# Substitutions in a nanobody designed against DndE

Target, the DNA sulfur modification protein DndE from Pseudomonadales: MIDRIRLTATAKNQLITLKRKTGLQHYNSFCRHALCLSLANSSEIPPENLNFSGGLEIDWSTISGDTSSVLINLIYTAHKEQVISEEQLKTEITQHIHRGLSYLYNMSADEIIKKLERPLTH

Starting nanobody, numbered sequentially along the chain: QVQLQESGGGLVQAGGSLRLSCAASGIIDSFIAMAWYRQTPGKQRERIAIIADNGLTLYVDSVKGRFTISRDDAKNTMYLQMNSLIPEDTAVYYCNLLEYKDKLYRLFWGRGTQVTVSS

Backbone model:
């Protein structure tokens, strides 16, 4: 099972800015919605070598909460391959969160708050 | 190996109802989620509903309130109750199942069942 997600120093600074900009307190909520925002974009994420020096780690269970299985199904369904290792899936999650944080970072505080207020599931 | 078979499709008048089934067979150590997708000719498959192993559900807005996903764990069968059908619901409906086993994630797809909603 996926245990931890590593974030770059840039992503950490984006989270700090998002927290200050919106007044919202929880990195896990930003990361979860960032993932969903990135998944809504059908463009493939270009492969790149992320540098995690100076970043942070967050448990996947903290990001996903009770939606872990739903989020994994969403990620997996975009793949052509029927079998993916845990390590490959962790890489996909990491890439989507980083792209999604960049999207949130570029939104206004009002847009971000509206996005985070929407329930992901019932 | 897991195999999925959809059933319950067919022709129905607008405003009508259908119940789709997706029966899973083979050895299933642990499922993570099951989902319903649909596809019209010339378009990509569209996710419509997901049910997770913990019972949590997700619906796209276009079917919310009209469609209900459910699962019978004893039969390894997922259902889609489709009410208030409209011609735009006409599509091939596919189920999938996500499994986690031996540190690998495996996705299985059914062959699809046609739903046709006449006006």
């Amino acid at each position: 099972m996926i245990d931890r997600i590593r974030l770059t120093a840039t992503a950490k600074n984006q989270l700090i800015t998002l927290k200050r900009k919106t007044g919202l307190q929880h990195y896990n909520s930003f990361c979860r919605h960032a993932l969903c925002l990135s998944l809504a974009n059908s463009s493939e994420i270009p492969p790149e070598n992320l540098n995690f020096s100076g970043g942070l780690e967050i448990d996947w269970s903290t990001i996903s909460g009770d939606t872990s299985s739903v989020l994994i199904n969403l990620i997996y369904t975009a793949h052509k391959e029927q079998v993916i290792s845990e390590e490959q899936l962790k890489t996909e999650i990491t890439q989507h969160i980083h792209r999604g944080l960049s999207y949130l970072y570029n939104m206004s505080a009002d847009e971000i708050i509206k996005k985070l207020e929407r329930p992901l599931t019932h | 190996q897991v195999q999925l078979q959809e059933s319950g499709g067919g022709l129905v008048q607008a405003g009508g109802s259908l119940r789709l089934s997706c029966a899973a067979s083979g050895i299933i150590d642990s499922f993570i989620a099951m989902a319903w997708y649909r596809q019209t000719p010339g378009k990509q498959r569209e996710r419509i509903a997901i049910i997770a192993d913990n019972g949590l559900t997700l619906y796209v807005d276009s079917v919310k309130g009209r469609f209900t996903i459910s699962r019978d764990d004893a039969k390894n069968t997922m259902y889609l109750q489709m009410n208030s059908l409209i011609p735009e619901d006409t599509a091939v409906y596919y189920c999938n199942l996500l499994e986690y086993k031996d540190k690998l994630y495996r996705l299985f797809w059914g062959r699809g069942t046609q739903v046709t909603v006449s006006s």

All structures, and all effects on binding, were computed rather than measured.

## CDR3 and the target segment around E86

Step 1 introduced K103Y and Y105F into CDR3. On this prediction, the pair would bind more weakly than the starting design, which remained the baseline. Binder K103 had formed a backbone hydrogen bond with target E86, while Y105 lay against target I72, Y76, E86 and L89. The variant could not be placed reliably, so its contacts offered no explanation.

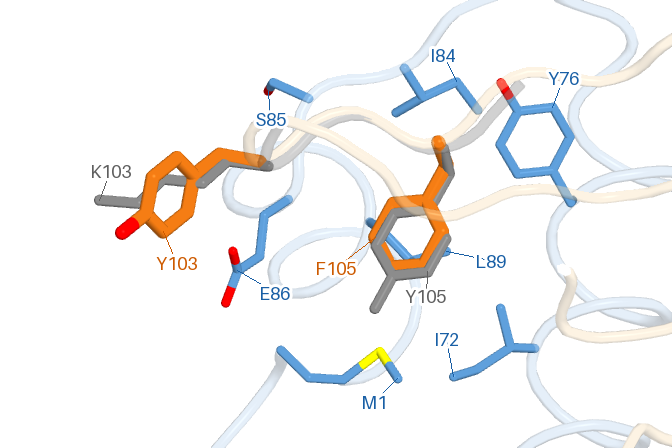
K103Y and Y105F near target I72, Y76, E86 and L89, with old side chains in gray, new ones in orange and target residues in blue. In every panel, a dashed line is a polar contact in that particular model; some don't hold up in repeat predictions, and the text doesn't count them.

In step 2, the modeled complex suggested that Y100L left binding essentially unchanged, and the baseline stood. The tyrosine had hydrogen-bonded to target E86 and the backbone of target M1. Leucine merely rested against E86, implying that those bonds added little net stability.

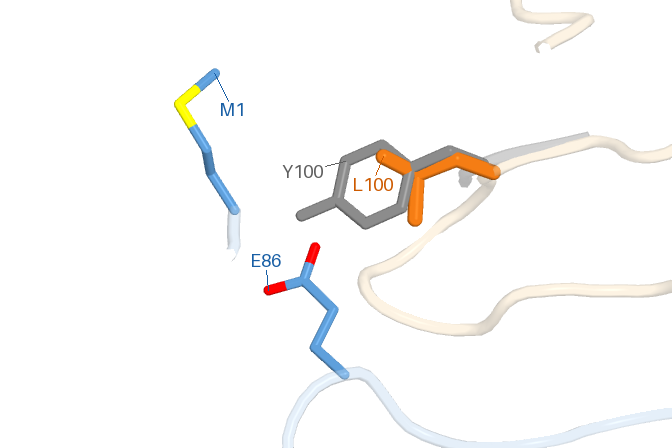
Y100L beside target M1 and E86.

Step 3, L104R, gave approximate parity in predicted affinity and was not retained. Leucine had packed against target V83 and S85, whereas arginine only grazed that strand, and binder K103 lost its backbone bond to target E86. These contacts appeared dispensable here.

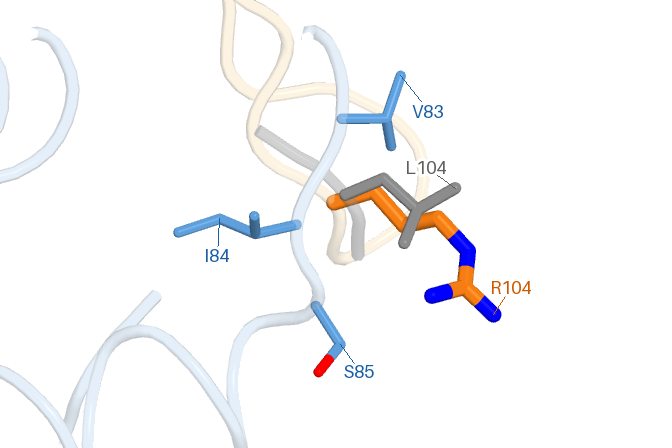
L104R beside target V83, I84 and S85.

Carrying F31L and Y100R in step 4, the modeled complex appeared more stable and became the baseline. Binder position 31, in CDR1, made no persistent contact before or after. R100 stayed against target M1 and replaced the tyrosine's hydrogen bonds with a salt bridge to target E86. Charge pairing was a plausible cause, although an indirect effect of F31L could not be excluded.

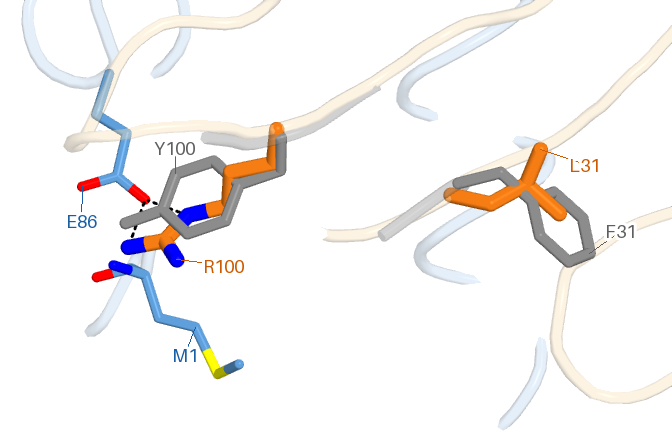
Y100R and F31L, shown with target M1 and E86.

## CDR2 and the target helix around V70

Swapped into the baseline in step 5, L56V did not appreciably alter predicted binding and was set aside. The shorter side chain stayed against target D66 and exchanged target T67 for T121, while binder L58 lost its own T121 contact. The changes may have offset one another.

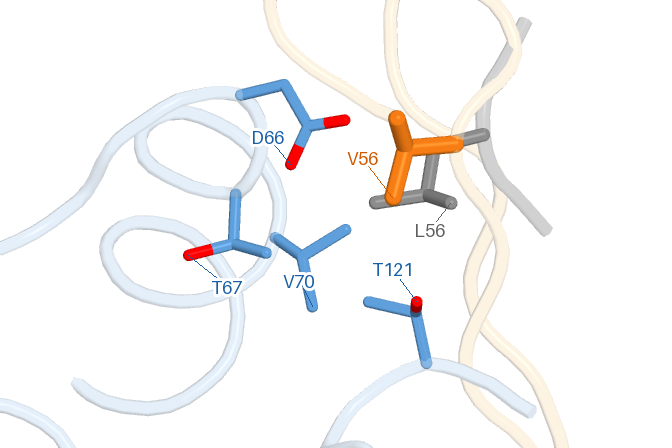
L56V among target D66, T67, V70 and T121.

Step 6 combined I50Y with R100M and was predicted to bind far worse than the baseline. Binder I50 had sat against target V70 and L74, where tyrosine may be too bulky, and methionine could not preserve the salt bridge to target E86. No dependable binding geometry emerged to test either idea, and both substitutions were discarded.

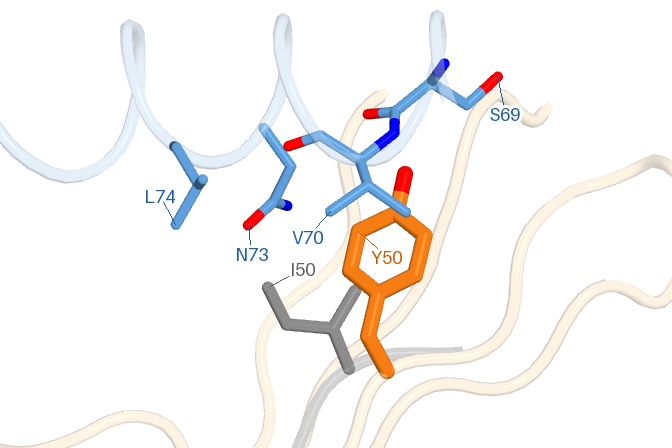
I50Y facing target S69, V70, N73 and L74.

Step 7 introduced L58W, which by prediction would make binding stronger, and it joined the baseline. Leucine had touched target V70 and T121; tryptophan spanned target V70 and L74, probably covering this hydrophobic helix face more fully. Binder R47 and T57 gained hydrogen bonds to the backbones of target L74 and H122, respectively, and binder Y59 met H122. Binder Y37 and L107 lost contact with target T77.

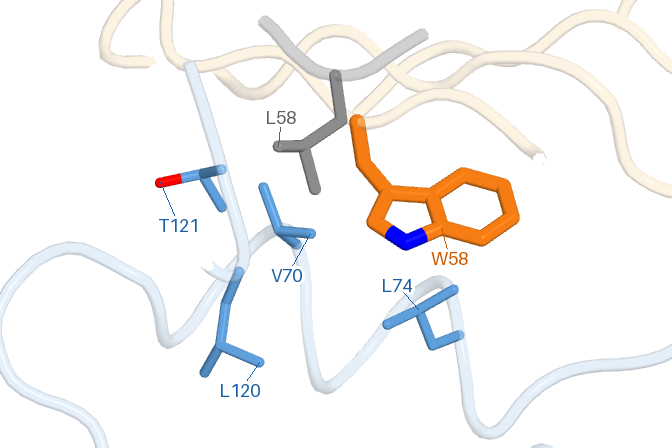
L58W with target V70, L74, L120 and T121.

## CDR1 and the target helix at S69 and N73

For step 8, the model suggested that I32K with R100K left binding about the same, and neither was kept. Binder position 32 exchanged packing on target S69 for a hydrogen bond from its backbone. K100 lost contact with target M1 but preserved the salt bridge to target E86, consistent with positive charge mattering more there than side-chain shape.

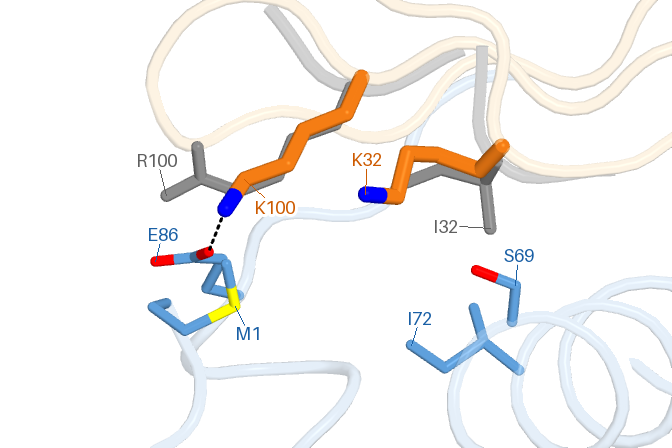
I32K and R100K with target M1, S69, I72 and E86.

Step 9, A33L with Y105K, brought a loss of predicted affinity and was rejected. L33 reached target L74 as well as N73, and the nanobody shifted on the target. K105 hydrogen-bonded to target N73 and still touched Y76, but lacked the tyrosine's packing on target I72, E86 and L89 and its backbone bonds. Either added bulk at 33 or removal of the ring could have been responsible.

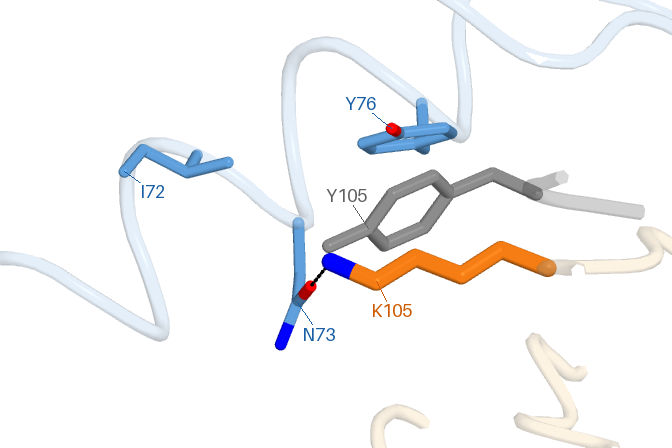
Y105K near target I72, Y76 and N73, with the old binder superimposed on the new pose.

With A33I alone in step 10, the computed complex appeared far less stable, so alanine stayed. Its methyl group had rested on target N73, and the variant yielded no trustworthy pose. A branched side chain probably could not fit so close to the helix, which may also have applied to leucine in step 9.

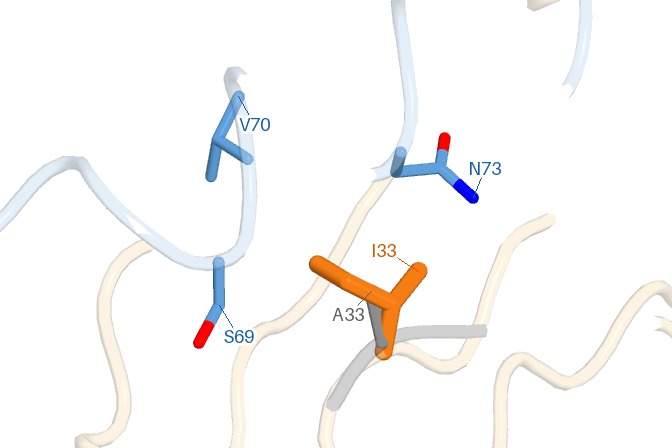
A33I opposite target S69, V70 and N73.

## CDR contacts along the helix and its flanks

Introduced together in step 11, L56M and R100I impaired predicted binding and were dropped. M56 kept target D66 and T67 and added V70 and T121, but I100 only brushed target E86. Loss of the salt bridge plausibly outweighed the wider CDR2 packing, though the two effects were not separated.

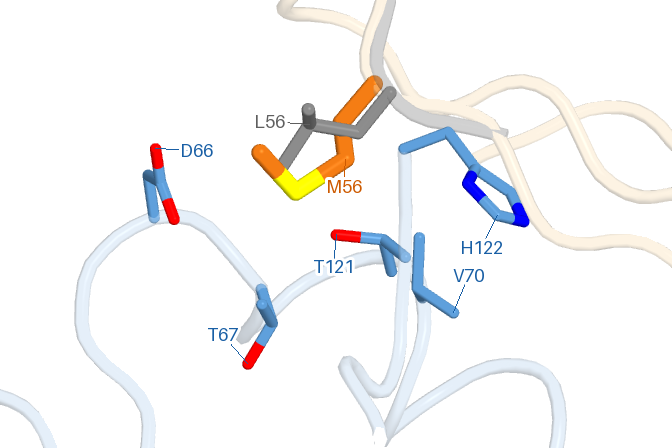
L56M among target D66, T67, V70, T121 and H122.

In step 12, L98W was predicted to bind far worse than the baseline and was not kept. This CDR3 leucine had fitted against target I72, N73 and Y76, whereas tryptophan retained only I72. Binder Y105 also lost its packing and hydrogen bond to target Y76, suggesting that the large ring disrupted its neighbors' fit.

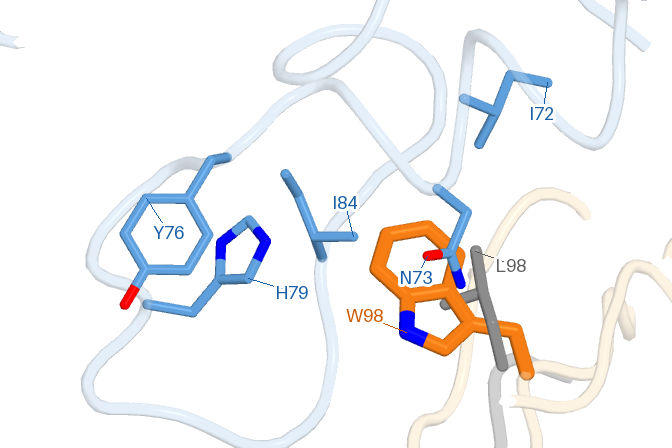
L98W near target I72, N73, Y76, H79 and I84.

Step 13 paired W58S with L107I. On this prediction, they would make binding much weaker, and the baseline stood. S58 scarcely reached the target, giving up the packing on target V70 and L74, and binder R47 lost its bond to the L74 backbone. I107 preserved contact with target Y76 and the backbone bond to target Q82, making removal of the tryptophan the likelier cause.

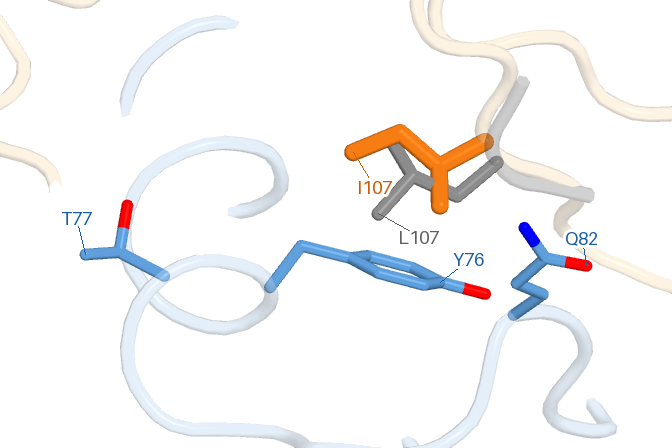
L107I beside target Y76, T77 and Q82.

In step 14, the modeled complex suggested that A35E with L56V tightened binding, and both entered the baseline. In CDR1, glutamate packed against target N73, which alanine had hardly reached, while V56 exchanged target T67 for V70 and T121. Binder framework residues Y37 and R47 gained hydrogen bonds to target T77, although binder A33 lost target N73 and L98 lost target I72. The neutral result for L56V in step 5 pointed toward A35E, but that comparison predated W58, so a joint effect remained possible.

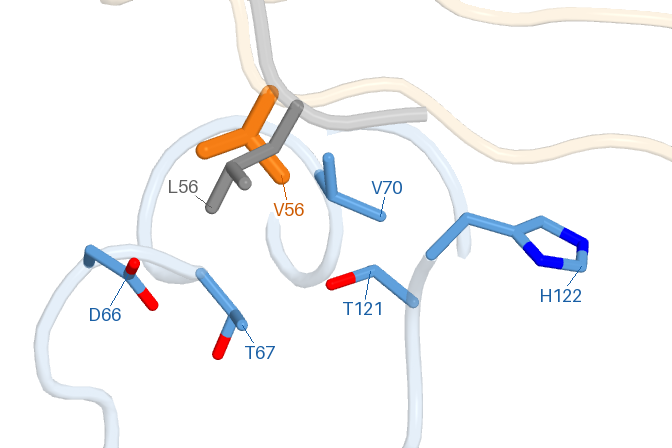
L56V with target D66, T67, V70, T121 and H122.

## CDR3 along the target strand, and the edges of CDR2

Step 15, T57V with R106G, gave a predicted affinity loss and was discarded. Binder position 57 remained marginal to target T121 and H122. R106 had lain against target V83; glycine removed that packing and may have made CDR3 more flexible. Binder Y37 also lost its hold on target T77.

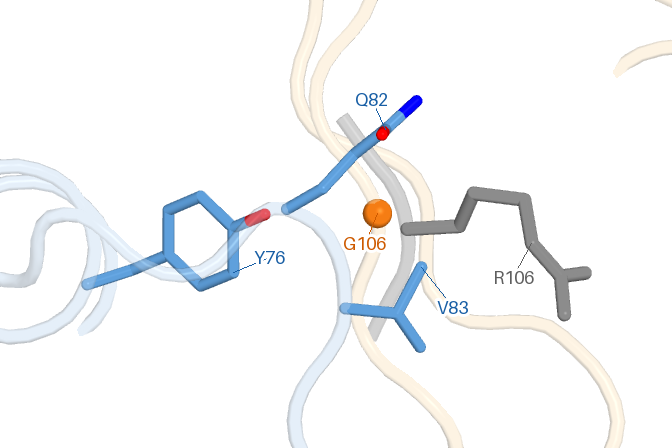
R106G near target Y76, Q82 and V83.

Carrying N54R and L104H in step 16, the predicted complex appeared far less stable, and neither was adopted. N54 had hydrogen-bonded to the backbone of target D66, whereas arginine only lay against that residue. H104 kept leucine's contacts with target V83 and S85, so N54R seemed the more probable cause. Bonds from binder I32 to target S69 and from binder Y37 to target T77 also disappeared.

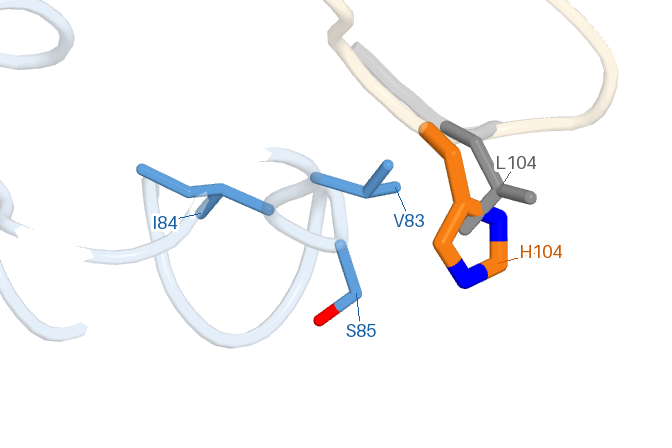
L104H beside target V83, I84 and S85.

Placed in the baseline in step 17, Y105W severely impaired predicted binding, and tyrosine was retained. Tryptophan preserved the backbone bonds and the packing on target I72, Y76, E86 and L89, but lacked the hydrogen bond that tyrosine made to E86 in this baseline. The missing hydroxyl may have mattered, although the contacts did not fully explain so large a loss.

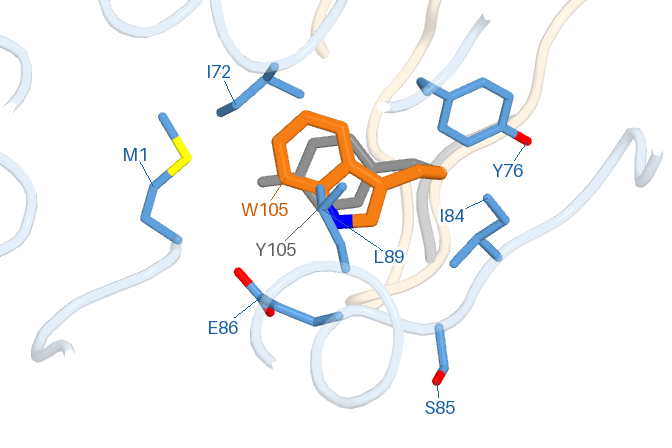
Y105W among target I72, Y76, I84, E86 and L89.

In step 18, Y59F was predicted to bind about as well as the baseline and was not carried forward. Phenylalanine packed against target H122, which tyrosine had only skimmed. Neither the hydroxyl nor closer contact with this terminal residue seemed important.

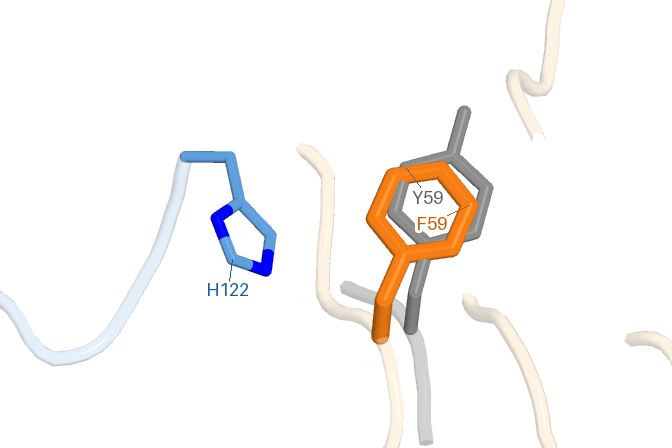
Y59F beside target H122.

## The interface as a whole

The best design arose in step 14. It carried F31L, A35E, L56V, L58W and Y100R, had a confidently modeled interface, and was predicted to bind far better than the starting nanobody.

Final sequence: QVQLQESGGGLVQAGGSLRLSCAASGIIDSLIAMEWYRQTPGKQRERIAIIADNGVTWYVDSVKGRFTISRDDAKNTMYLQMNSLIPEDTAVYYCNLLERKDKLYRLFWGRGTQVTVSS

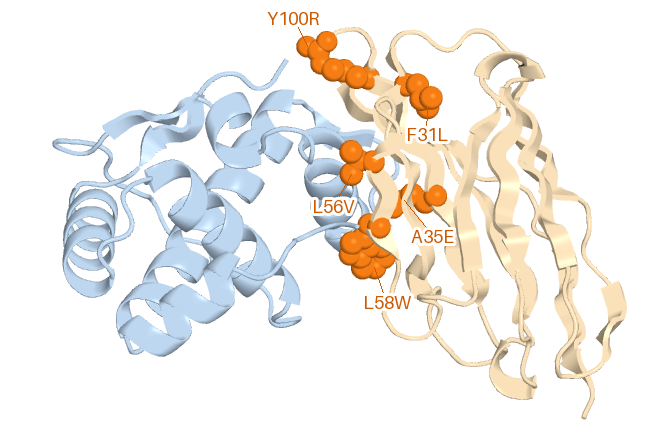
The final complex, with the target in pale blue, the binder in pale orange and side chains that differ from the start as orange spheres.

Along the target helix, the predictions favored tryptophan at binder position 58, alongside I50, to cover target V70 and L74. Near target N73 they favored a small residue at binder 33 and leucine at 98. Binder E35 was favored in combination with V56, in a complex where framework Y37 and R47 hydrogen-bonded to target T77.

Around target E86, they favored a positive charge at binder 100 and tyrosine at 105, whose ring also met target I72, Y76 and L89. Binder N54, bonded to the target D66 backbone, and R106, against target V83, appeared worth preserving, though each was changed only as part of a pair. Binder positions 56, 59 and 104 tolerated the single substitutions tried.

The predictions argued against added bulk at binder 33 or 98 and against replacing Y105, even with another aromatic residue. On the weaker evidence of paired substitutions, they also disfavored a larger residue at 50, a small polar one at 58, and loss of the charge at 100.